This site sets two chemical problems at once. One part of the target is crowded with positive charge: R68, R70 and R75 lie on its strands, with the acids E63, E72 and E77 close by. Beside them is a more hydrophobic patch, where F46 and C47 on a helix approach V73 and C74 in a loop. A binder must offer negative charge to the arginines without setting it against the acids, and also fit compact, greasy side chains into the patch.

The target is an MJ0042 family finger-like domain-containing protein from Variovorax; the sequence shown may be only one domain of it. The binder is an antibody Fv. Every structure and binding effect described here is a computational prediction, not a laboratory measurement.

Target: MALEKMLEVLRERLDVEKARDSQKAVWQAFWNEAQKESGKPIPCPFCFVHTNQVNRIIPLPNEGKVARGRCEVCRNEYRWPDADA

Starting VH and VL: VH: EVKLDETGGGLVQPGRPMKLSCVASGFTFSDYFMNWVRQSPEKGLEWVAQIEKKKDGGETYYSDSVKGRFTISRDDSKSSVYLQMNNLRAEDMGIYYCTSDKGVPEYWGQGTLVTVSA VL: DVVMTQTPLSLPVSLGDQASISCRSSQSLLKNKSIGILHWYLQKPGQSPKLLIYKISNRASGVPDRFSGSGSGTDFTLKISRVEAEDLGVYFCSQLYGHLITFGGGTKLEIK

This is the structural model for those sequences.
Amino acid sequence: MALEKMLEVLRERLDVEKARDSQKAVWQAFWNEAQKESGKPIPCPFCFVHTNQVNRIIPLPNEGKVARGRCEVCRNEYRWPDADA
Amino acid sequence: EVKLDETGGGLVQPGRPMKLSCVASGFTFSDYFMNWVRQSPEKGLEWVAQIEKKKDGGETYYSDSVKGRFTISRDDSKSSVYLQMNNLRAEDMGIYYCTSDKGVPEYWGQGTLVTVSA
Amino acid sequence: DVVMTQTPLSLPVSLGDQASISCRSSQSLLKNKSIGILHWYLQKPGQSPKLLIYKISNRASGVPDRFSGSGSGTDFTLKISRVEAEDLGVYFCSQLYGHLITFGGGTKLEIK
Repeated sequence: MALEKMLEVLRERLDVEKARDSQKAVWQAFWNEAQKESGKPIPCPFCFVHTNQVNRIIPLPNEGKVARGRCEVCRNEYRWPDADA
Repeated sequence: EVKLDETGGGLVQPGRPMKLSCVASGFTFSDYFMNWVRQSPEKGLEWVAQIEKKKDGGETYYSDSVKGRFTISRDDSKSSVYLQMNNLRAEDMGIYYCTSDKGVPEYWGQGTLVTVSA
Repeated sequence: DVVMTQTPLSLPVSLGDQASISCRSSQSLLKNKSIGILHWYLQKPGQSPKLLIYKISNRASGVPDRFSGSGSGTDFTLKISRVEAEDLGVYFCSQLYGHLITFGGGTKLEIK
């Protein structure tokens, strides 16, 4: 549930940044790899669209039931519900 | 209205210390990274130091030119950020700005002048 | 070390002209070939820098729409569609990569 909400937020950010369909597909592949293999980066959608780089979103401490992550390069913060935290 | 007010600059002899202060208002100080950036005719704008939000670990970062000599700190209860400068050199001379940063240095003070002269 | 090179150093214009300022990063930090995120500042005479464009193309609050930013990779451009007197000053680009912040040397926009 928390991961599904995170995916929704990150996909929405790809749309806000006007990602092409091909960019969305490649970004999704990196997301999928990160789910299969710990240590693989969850890719920042902003950086992926604008710099063609796979930059890691790092976890931040939750604020209550809101989970947070920040891109280590652009420092965009992404926030999603995490009711099980 | 956002306001950042740097103080503590002045004339200092080489090798001596100086401490700068910056008091913020008009925004939630604890939600921001804080930076010091200096400006001189010779080097232009030069980032000096950064301190992260305390809630996210409060980590500090320094440019190579000041590492080991300068210390950035913050006191969120006073909405203040500080720069302790030790062993000042001529190349540290310039106008020092504090900036508040929520993804990019957005708000800047008017600066305080540091002059290093014998 | 990343070096930000701005061109031109001085840009004389007439009011109402279109202006274009370039910023190039020497980029590829030695360790990773990483590309930072570019921002633009305007410093008017006697003032501190003020954020103009952040994250390549987003105008800061209160910045008129005659300002636009564009670019990718290591090459970035700030355009002013119609220069007004209030636009005069020194423009700085800045690259932010995590906690690392670098600035260009500046471009002075001035009247012919």

Residues are numbered sequentially along each chain. In the starting model, VH mostly faces the arginines: E52 and D56 form salt bridges there, while K53 and K55 pair with the target's E77 and E63. VL covers the hydrophobic patch with I35 and I37, and the backbone of its G98 hydrogen-bonds to that of V73. This is the first baseline.

## Trial 1: VH F33N + VH D101S + VL Y97D

This mutant changes three loops. In the baseline, VH F33 in CDR-H1 lies against the target's R70, VH D101 in CDR-H3 forms a salt bridge with R75, and VL Y97 in CDR-L3 rests on V73. Model says F33N + D101S + Y97D greatly weakens the interface with the target, so the baseline stands. The predicted placement is too uncertain to read new contacts. One likely factor is that serine has no charge with which to replace D101's salt bridge, but the three effects cannot be separated.

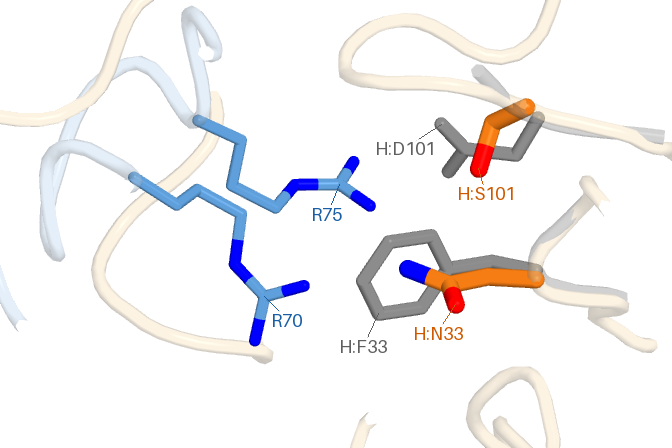
VH F33N and D101S beside target residues R70 and R75, with the mutant laid onto the earlier pose; old side chains are gray, new ones orange and target residues blue. These views use one predicted model apiece and draw its polar contacts as dashes; the text follows the consensus of the predictions, so the two can differ.

## Trial 2: VH K53P + VL G36A + VL I37L

VH K53 in CDR-H2 has a mixed position, paired with the target's E77 but close to the like-charged R68 and R70. In CDR-L1, VL G36 lightly contacts T51 and V73, and I37 packs against F46 and C74. Annotation for the binder: K53P + G36A + I37L is predicted to make it bind the target far worse. The baseline is kept. No reliable arrangement emerges for the new side chains. Proline cannot supply lysine's charge to E77, which may contribute, though the VL replacements are equally open to blame.

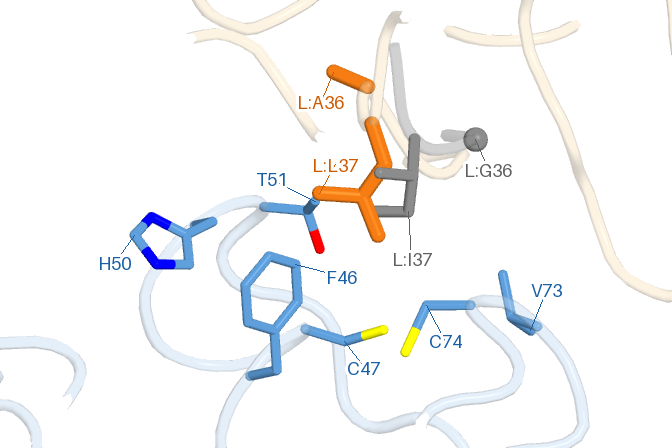
VL I37L and G36A beside target residues F46, C47, H50, T51, V73 and C74.

## Trial 3: VH F33V

Here F33 is replaced alone. Its ring packs against the target's R70 in the baseline. Upon F33V, the complex with the target is predicted to form less readily, a plain loss, and F33 is retained. V33 makes only slight contact with R75, and the backbone hydrogen bond from VL I35 to Q53 disappears as well. Valine is smaller and has no aromatic ring, so it probably covers the arginine less well.

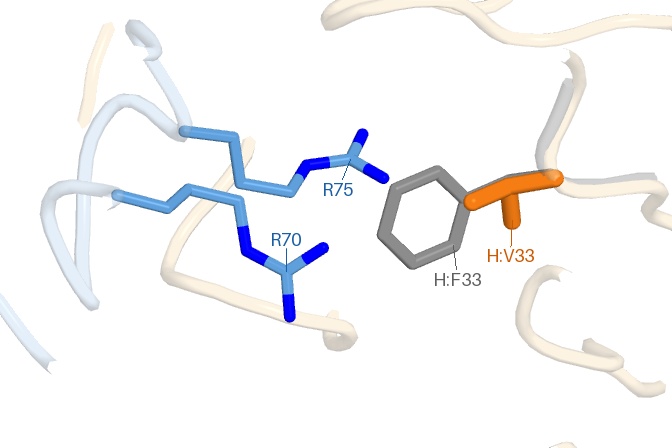
VH F33V beside target residues R70 and R75.

## Trial 4: VL L96S

VL L96 in CDR-L3 places a greasy side chain against the target's charged R75. Owing to L96S, the complex is predicted to strengthen, and the mutant becomes the new baseline. S96 itself has no lasting contact with the target. Elsewhere, VL K55 gains a side-chain hydrogen bond to the backbone of C74, while VL I37 no longer packs on F46. Leucine's contact with a charged residue was probably worth little, so a small polar side chain is tolerated here.

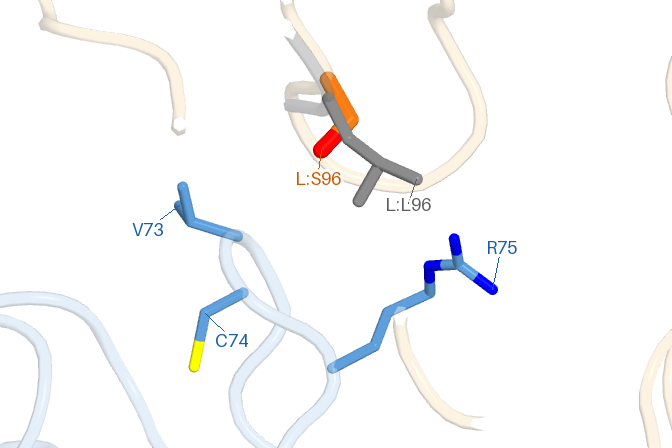
VL L96S beside target residues V73, C74 and R75.

## Trial 5: VH F33Y + VH D56E + VL Y97M

F33 now packs on both R70 and R75. VH D56 in CDR-H2 rests on the target's L60 and forms salt bridges with R68 and R70, although E77 is an unfavorable neighbor. VL Y97 still covers V73. Model says F33Y + D56E + Y97M weakens the interface with the target by a large margin, leaving the baseline unchanged. The new contacts cannot be placed with confidence. Glutamate keeps the negative charge but is longer than aspartate, so charge alone may not satisfy position 56; the other two replacements keep that uncertain.

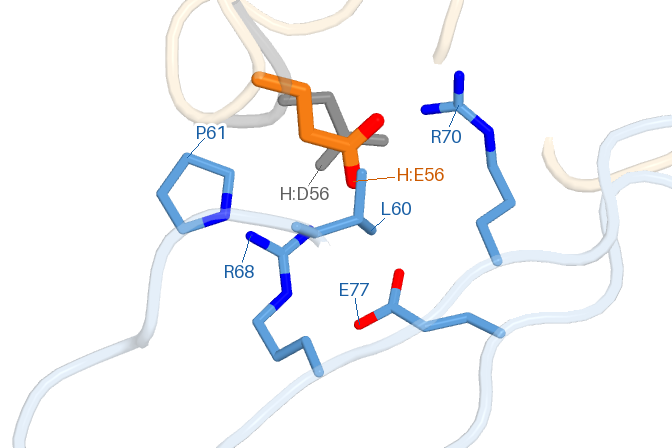
VH D56E beside target residues L60, P61, R68, R70 and E77, with the mutant laid onto the earlier pose.

## Trial 6: VH F33L + VH D56F

Both VH positions are changed again: F33, which packs on R70 and R75, and D56, with its contact to L60 and its salt bridges to R68 and R70. Annotation for the binder: F33L + D56F is predicted to make it bind the target much worse, and the mutant is set aside. Its interface is not resolved well enough to describe. Phenylalanine could suit L60 but cannot pair with two arginines, a plausible cost that this double mutant does not isolate.

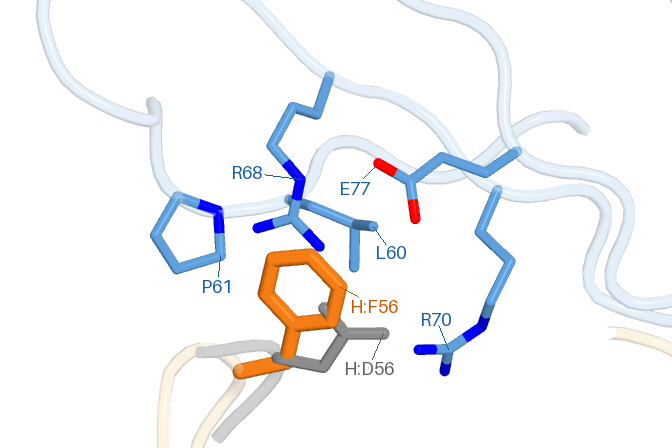
VH D56F beside target residues L60, P61, R68, R70 and E77, with the mutant laid onto the earlier pose.

## Trial 7: VH E52D + VL S34K

VH E52 in CDR-H2 forms a salt bridge with the target's R70. VL S34 in CDR-L1 only brushes Q53. Upon E52D + S34K, the complex with the target is predicted to form more readily, and both replacements are carried forward. D52 keeps the salt bridge, K34 still lightly meets Q53, and VL I37 regains its packing on F46. Aspartate preserves the charge that R70 calls for in a shorter side chain, but the gain cannot be assigned to either replacement.

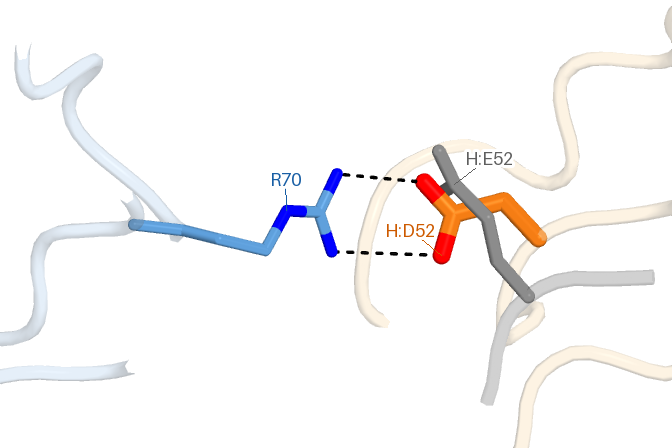
VH E52D beside target residue R70.

## Trial 8: VH F33D + VH D56N

This mutant moves a negative charge: it adds one at position 33, where F33 packs on R70 and R75, and removes one at position 56, where D56 bridges R68 and R70 and touches L60. Owing to F33D + D56N, the complex is predicted to weaken plainly, and the baseline is unchanged. D33 does form a salt bridge with R75, and N56 keeps L60 while hydrogen-bonding to R68 and E77. However, the hydrogen bond from VH Q50 to R75 is lost. The neutral N56 cannot form salt bridges, which may outweigh the new one.

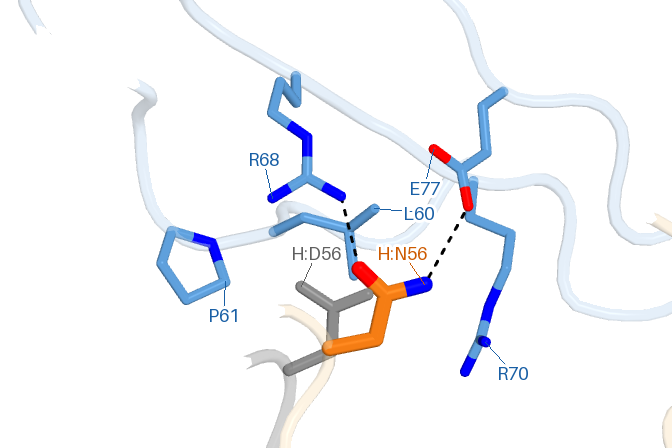
VH D56N beside target residues L60, P61, R68, R70 and E77.

## Trial 9: VH G103Y + VL H99Y

VH G103 in CDR-H3 skims the target's C74 and R75, and VL H99 in CDR-L3 skims R75. Model says G103Y + H99Y greatly weakens the interface with the target; neither replacement is kept. Both tyrosines still make only slight contact with the same residues, and VL K55 loses its hydrogen bond to the backbone of C74. Two larger side chains may crowd this edge, though the pair leaves their separate effects unknown.

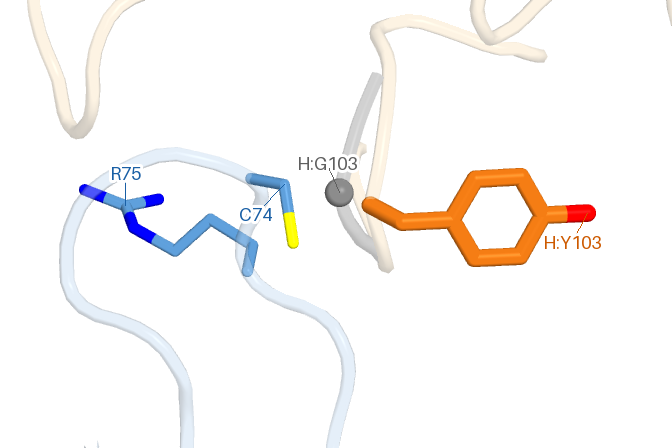
VH G103Y beside target residues C74 and R75.

## Trial 10: VL H99N

H99 is now replaced alone, starting from its light contact with the target's R75. Annotation for the binder: H99N is predicted to make it bind the target worse, so H99 stays. N99 touches R75 just as lightly, and no other contact changes. The contacts do not explain the loss.

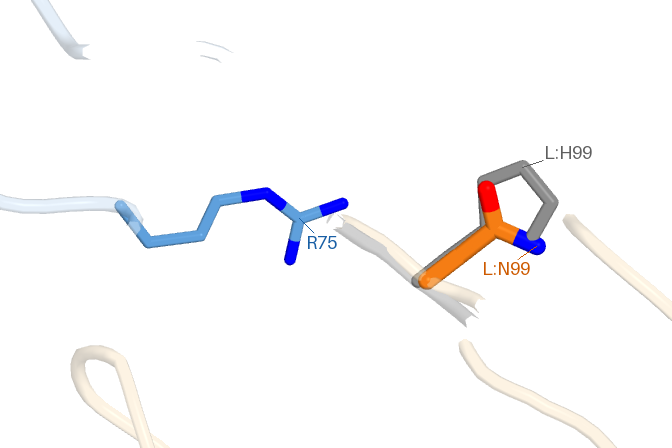
VL H99N beside target residue R75.

## Trial 11: VL I37V + VL H99W

I37 packs on the target's F46 and C74; H99 grazes R75. Upon I37V + H99W, the complex with the target is predicted to form less readily, and the baseline remains. V37 keeps C74 but loses F46, while W99 still only grazes R75. Valine is smaller than isoleucine and may reach less of the patch, but H99W could also be responsible.

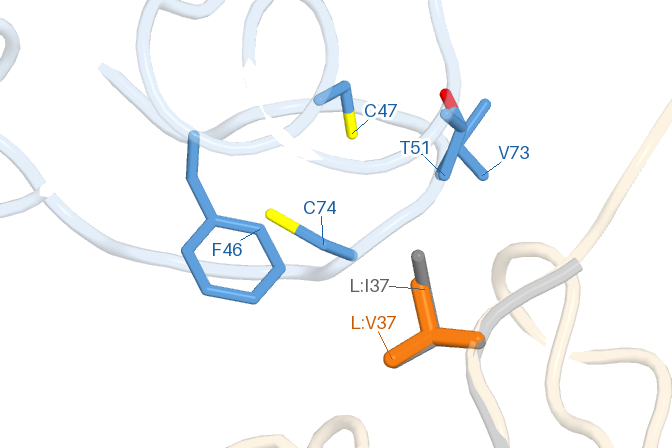
VL I37V beside target residues F46, C47, T51, V73 and C74.

## Trial 12: VH K53Q + VL I35N + VL G98Y

K53 has its salt bridge to the target's E77. VL I35 packs on T51 and Q53 and hydrogen-bonds to Q53 through its backbone, while G98 links backbone to backbone with V73. Owing to K53Q + I35N + G98Y, the complex is predicted to weaken severely, and all three are dropped. The model gives no dependable view of the new interface. Neutral glutamine cannot replace K53's salt bridge, one possible cause among three.

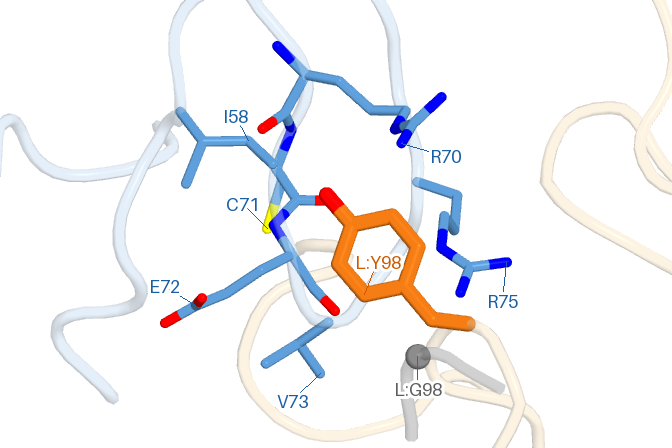
VL G98Y beside target residues I58, R70, C71, E72, V73 and R75, with the mutant laid onto the earlier pose.

## Trial 13: VH D52E + VH G103N + VL K34S

Two replacements here restore starting residues: D52, which bridges the target's R70, returns to glutamate, and K34, which brushes Q53, returns to serine. The third changes G103, beside C74 and R75. Model says D52E + G103N + K34S weakens the interface with the target by a wide margin, so the baseline holds. E52 keeps its salt bridge and N103 now packs on R75, yet VH D56 loses L60 and VL I35 loses T51. Those hydrophobic losses may matter more than the added polar contact.

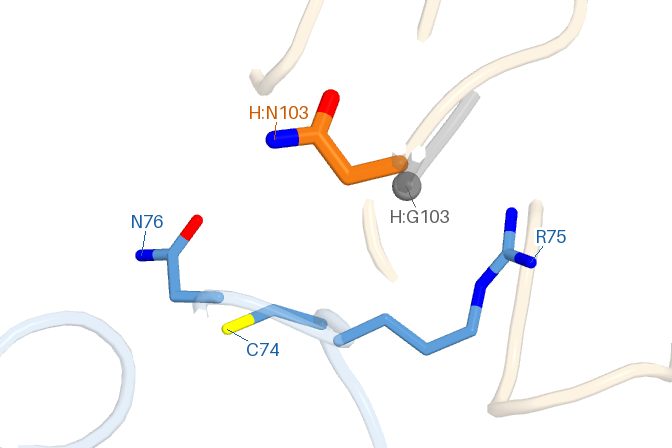
VH G103N beside target residues C74, R75 and N76.

## Trial 14: VH E106K + VL K31G + VL I56M

VH E106 in CDR-H3 and VL K31 in CDR-L1 have no lasting target contact. VL I56 in CDR-L2 packs on the target's H50. Annotation for the binder: E106K + K31G + I56M is predicted to make it bind the target better, and the triple mutant becomes the baseline. K106 and G31 remain without steady contact, and M56 only lightly meets H50 and T51. The contacts do not account for the gain or show which replacement provides it.

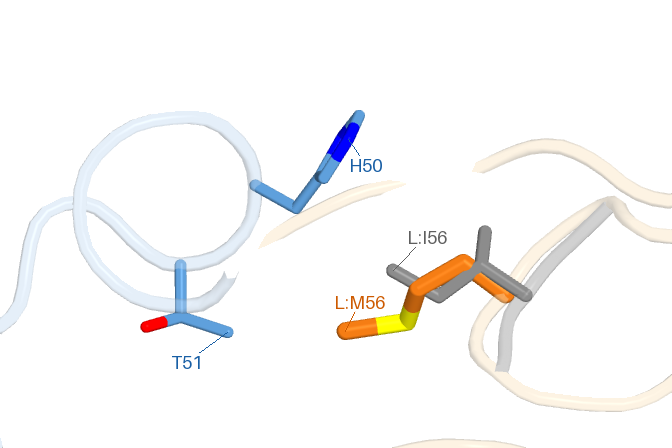
VL I56M beside target residues H50 and T51.

## Trial 15: VH D56E + VL I37L + VL M56V

D56 holds L60, R68 and R70 on the target, I37 now packs on C74 alone, and M56 lightly touches H50 and T51. Upon D56E + I37L + M56V, the complex with the target is predicted to form far less readily, and the baseline is retained. No trustworthy set of new contacts is available. Glutamate keeps the charge, so its greater length is a possible problem, but the VL changes may contribute.

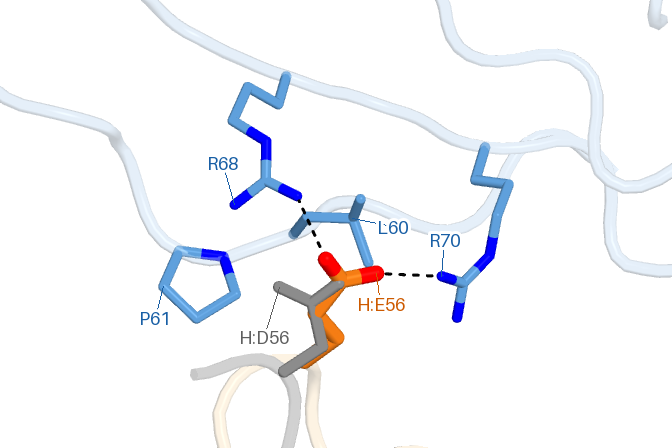
VH D56E beside target residues L60, P61, R68 and R70.

## Trial 16: VH D56Y + VH G103E

D56 has the same contacts with L60, R68 and R70, and G103 lies lightly against the target's C74 and R75. Owing to D56Y + G103E, the complex is predicted to weaken greatly; neither replacement is adopted. The new side chains have no reliable placement. Tyrosine lacks the negative charge that pairs with R68 and R70, a likely cost, although G103E is not ruled out.

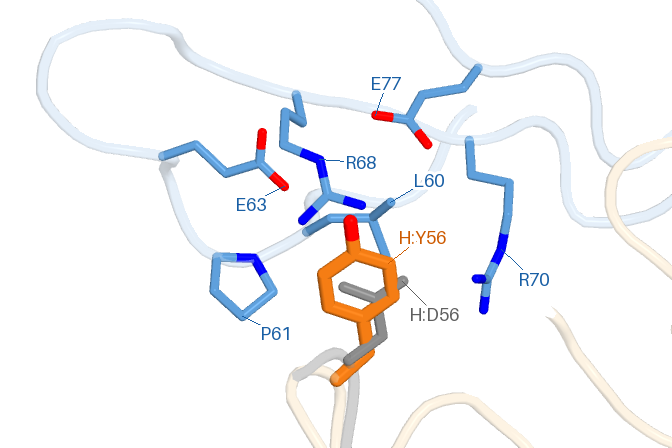
VH D56Y beside target residues L60, P61, E63, R68, R70 and E77, with the mutant laid onto the earlier pose.

## Trial 17: VL I37F

I37, packed on the target's C74, is replaced alone. Model says I37F greatly weakens the interface with the target, and I37 remains. F37 packs on F46, C47, T51, V73 and C74, so the loss comes despite broader contact. The larger aromatic ring may fit only at a cost that the contacts do not show.

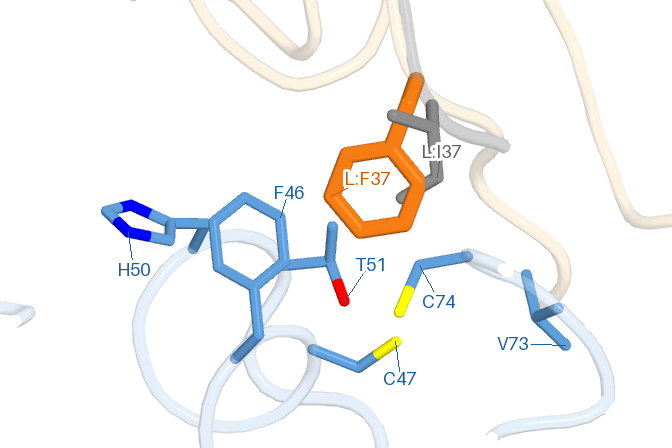
VL I37F beside target residues F46, C47, H50, T51, V73 and C74.

## The best design

The overall best is the baseline set in trial 14. It carries VH E52D + E106K and VL K31G + S34K + I56M + L96S, and it is predicted to bind far better than the start.

Final VH and VL: VH: EVKLDETGGGLVQPGRPMKLSCVASGFTFSDYFMNWVRQSPEKGLEWVAQIDKKKDGGETYYSDSVKGRFTISRDDSKSSVYLQMNNLRAEDMGIYYCTSDKGVPKYWGQGTLVTVSA VL: DVVMTQTPLSLPVSLGDQASISCRSSQSLLGNKKIGILHWYLQKPGQSPKLLIYKMSNRASGVPDRFSGSGSGTDFTLKISRVEAEDLGVYFCSQSYGHLITFGGGTKLEIK

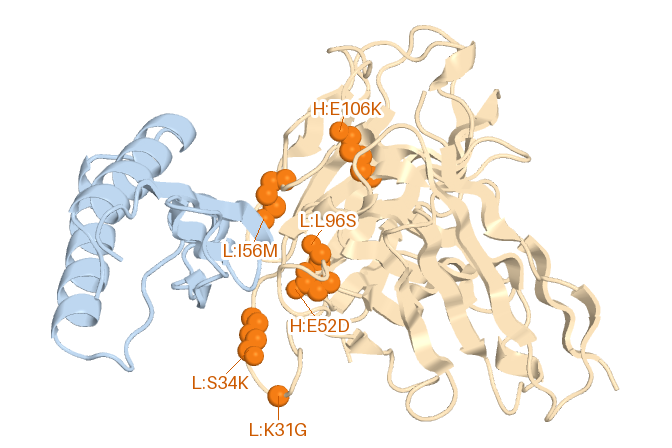
The whole final complex, with the target pale blue, the binder pale orange and the side chains that differ from the start shown as orange spheres.

## What this target wants from a binder

The predictions favor short, negatively charged side chains facing the arginines. VH D56 is the clearest candidate: glutamate, asparagine, phenylalanine and tyrosine all accompany losses there, though never alone. Aspartate at VH 52 also keeps the bridge to R70, but its advantage over glutamate is not isolated. VH K53 appears useful for its pairing with E77, since proline and glutamine both occur in much weaker mutants, again with other changes.

At VH 33, the predictions favor phenylalanine against R70 and R75. Valine alone is worse, and the other replacements tried there also accompany losses.

In VL, position 37 favors isoleucine. Phenylalanine alone is far worse, while valine and leucine appear only in weaker combinations. More contact is therefore not a safe guide in this patch. Serine is preferred to leucine at VL 96, and histidine to asparagine at VL 99. Glycine at VH 103 and VL 98 is best left in place, though the evidence comes only from combined replacements.

What to avoid, on these predictions, is removing charge that faces the arginines, enlarging VL 37, or adding bulk near R75 merely to gain contact.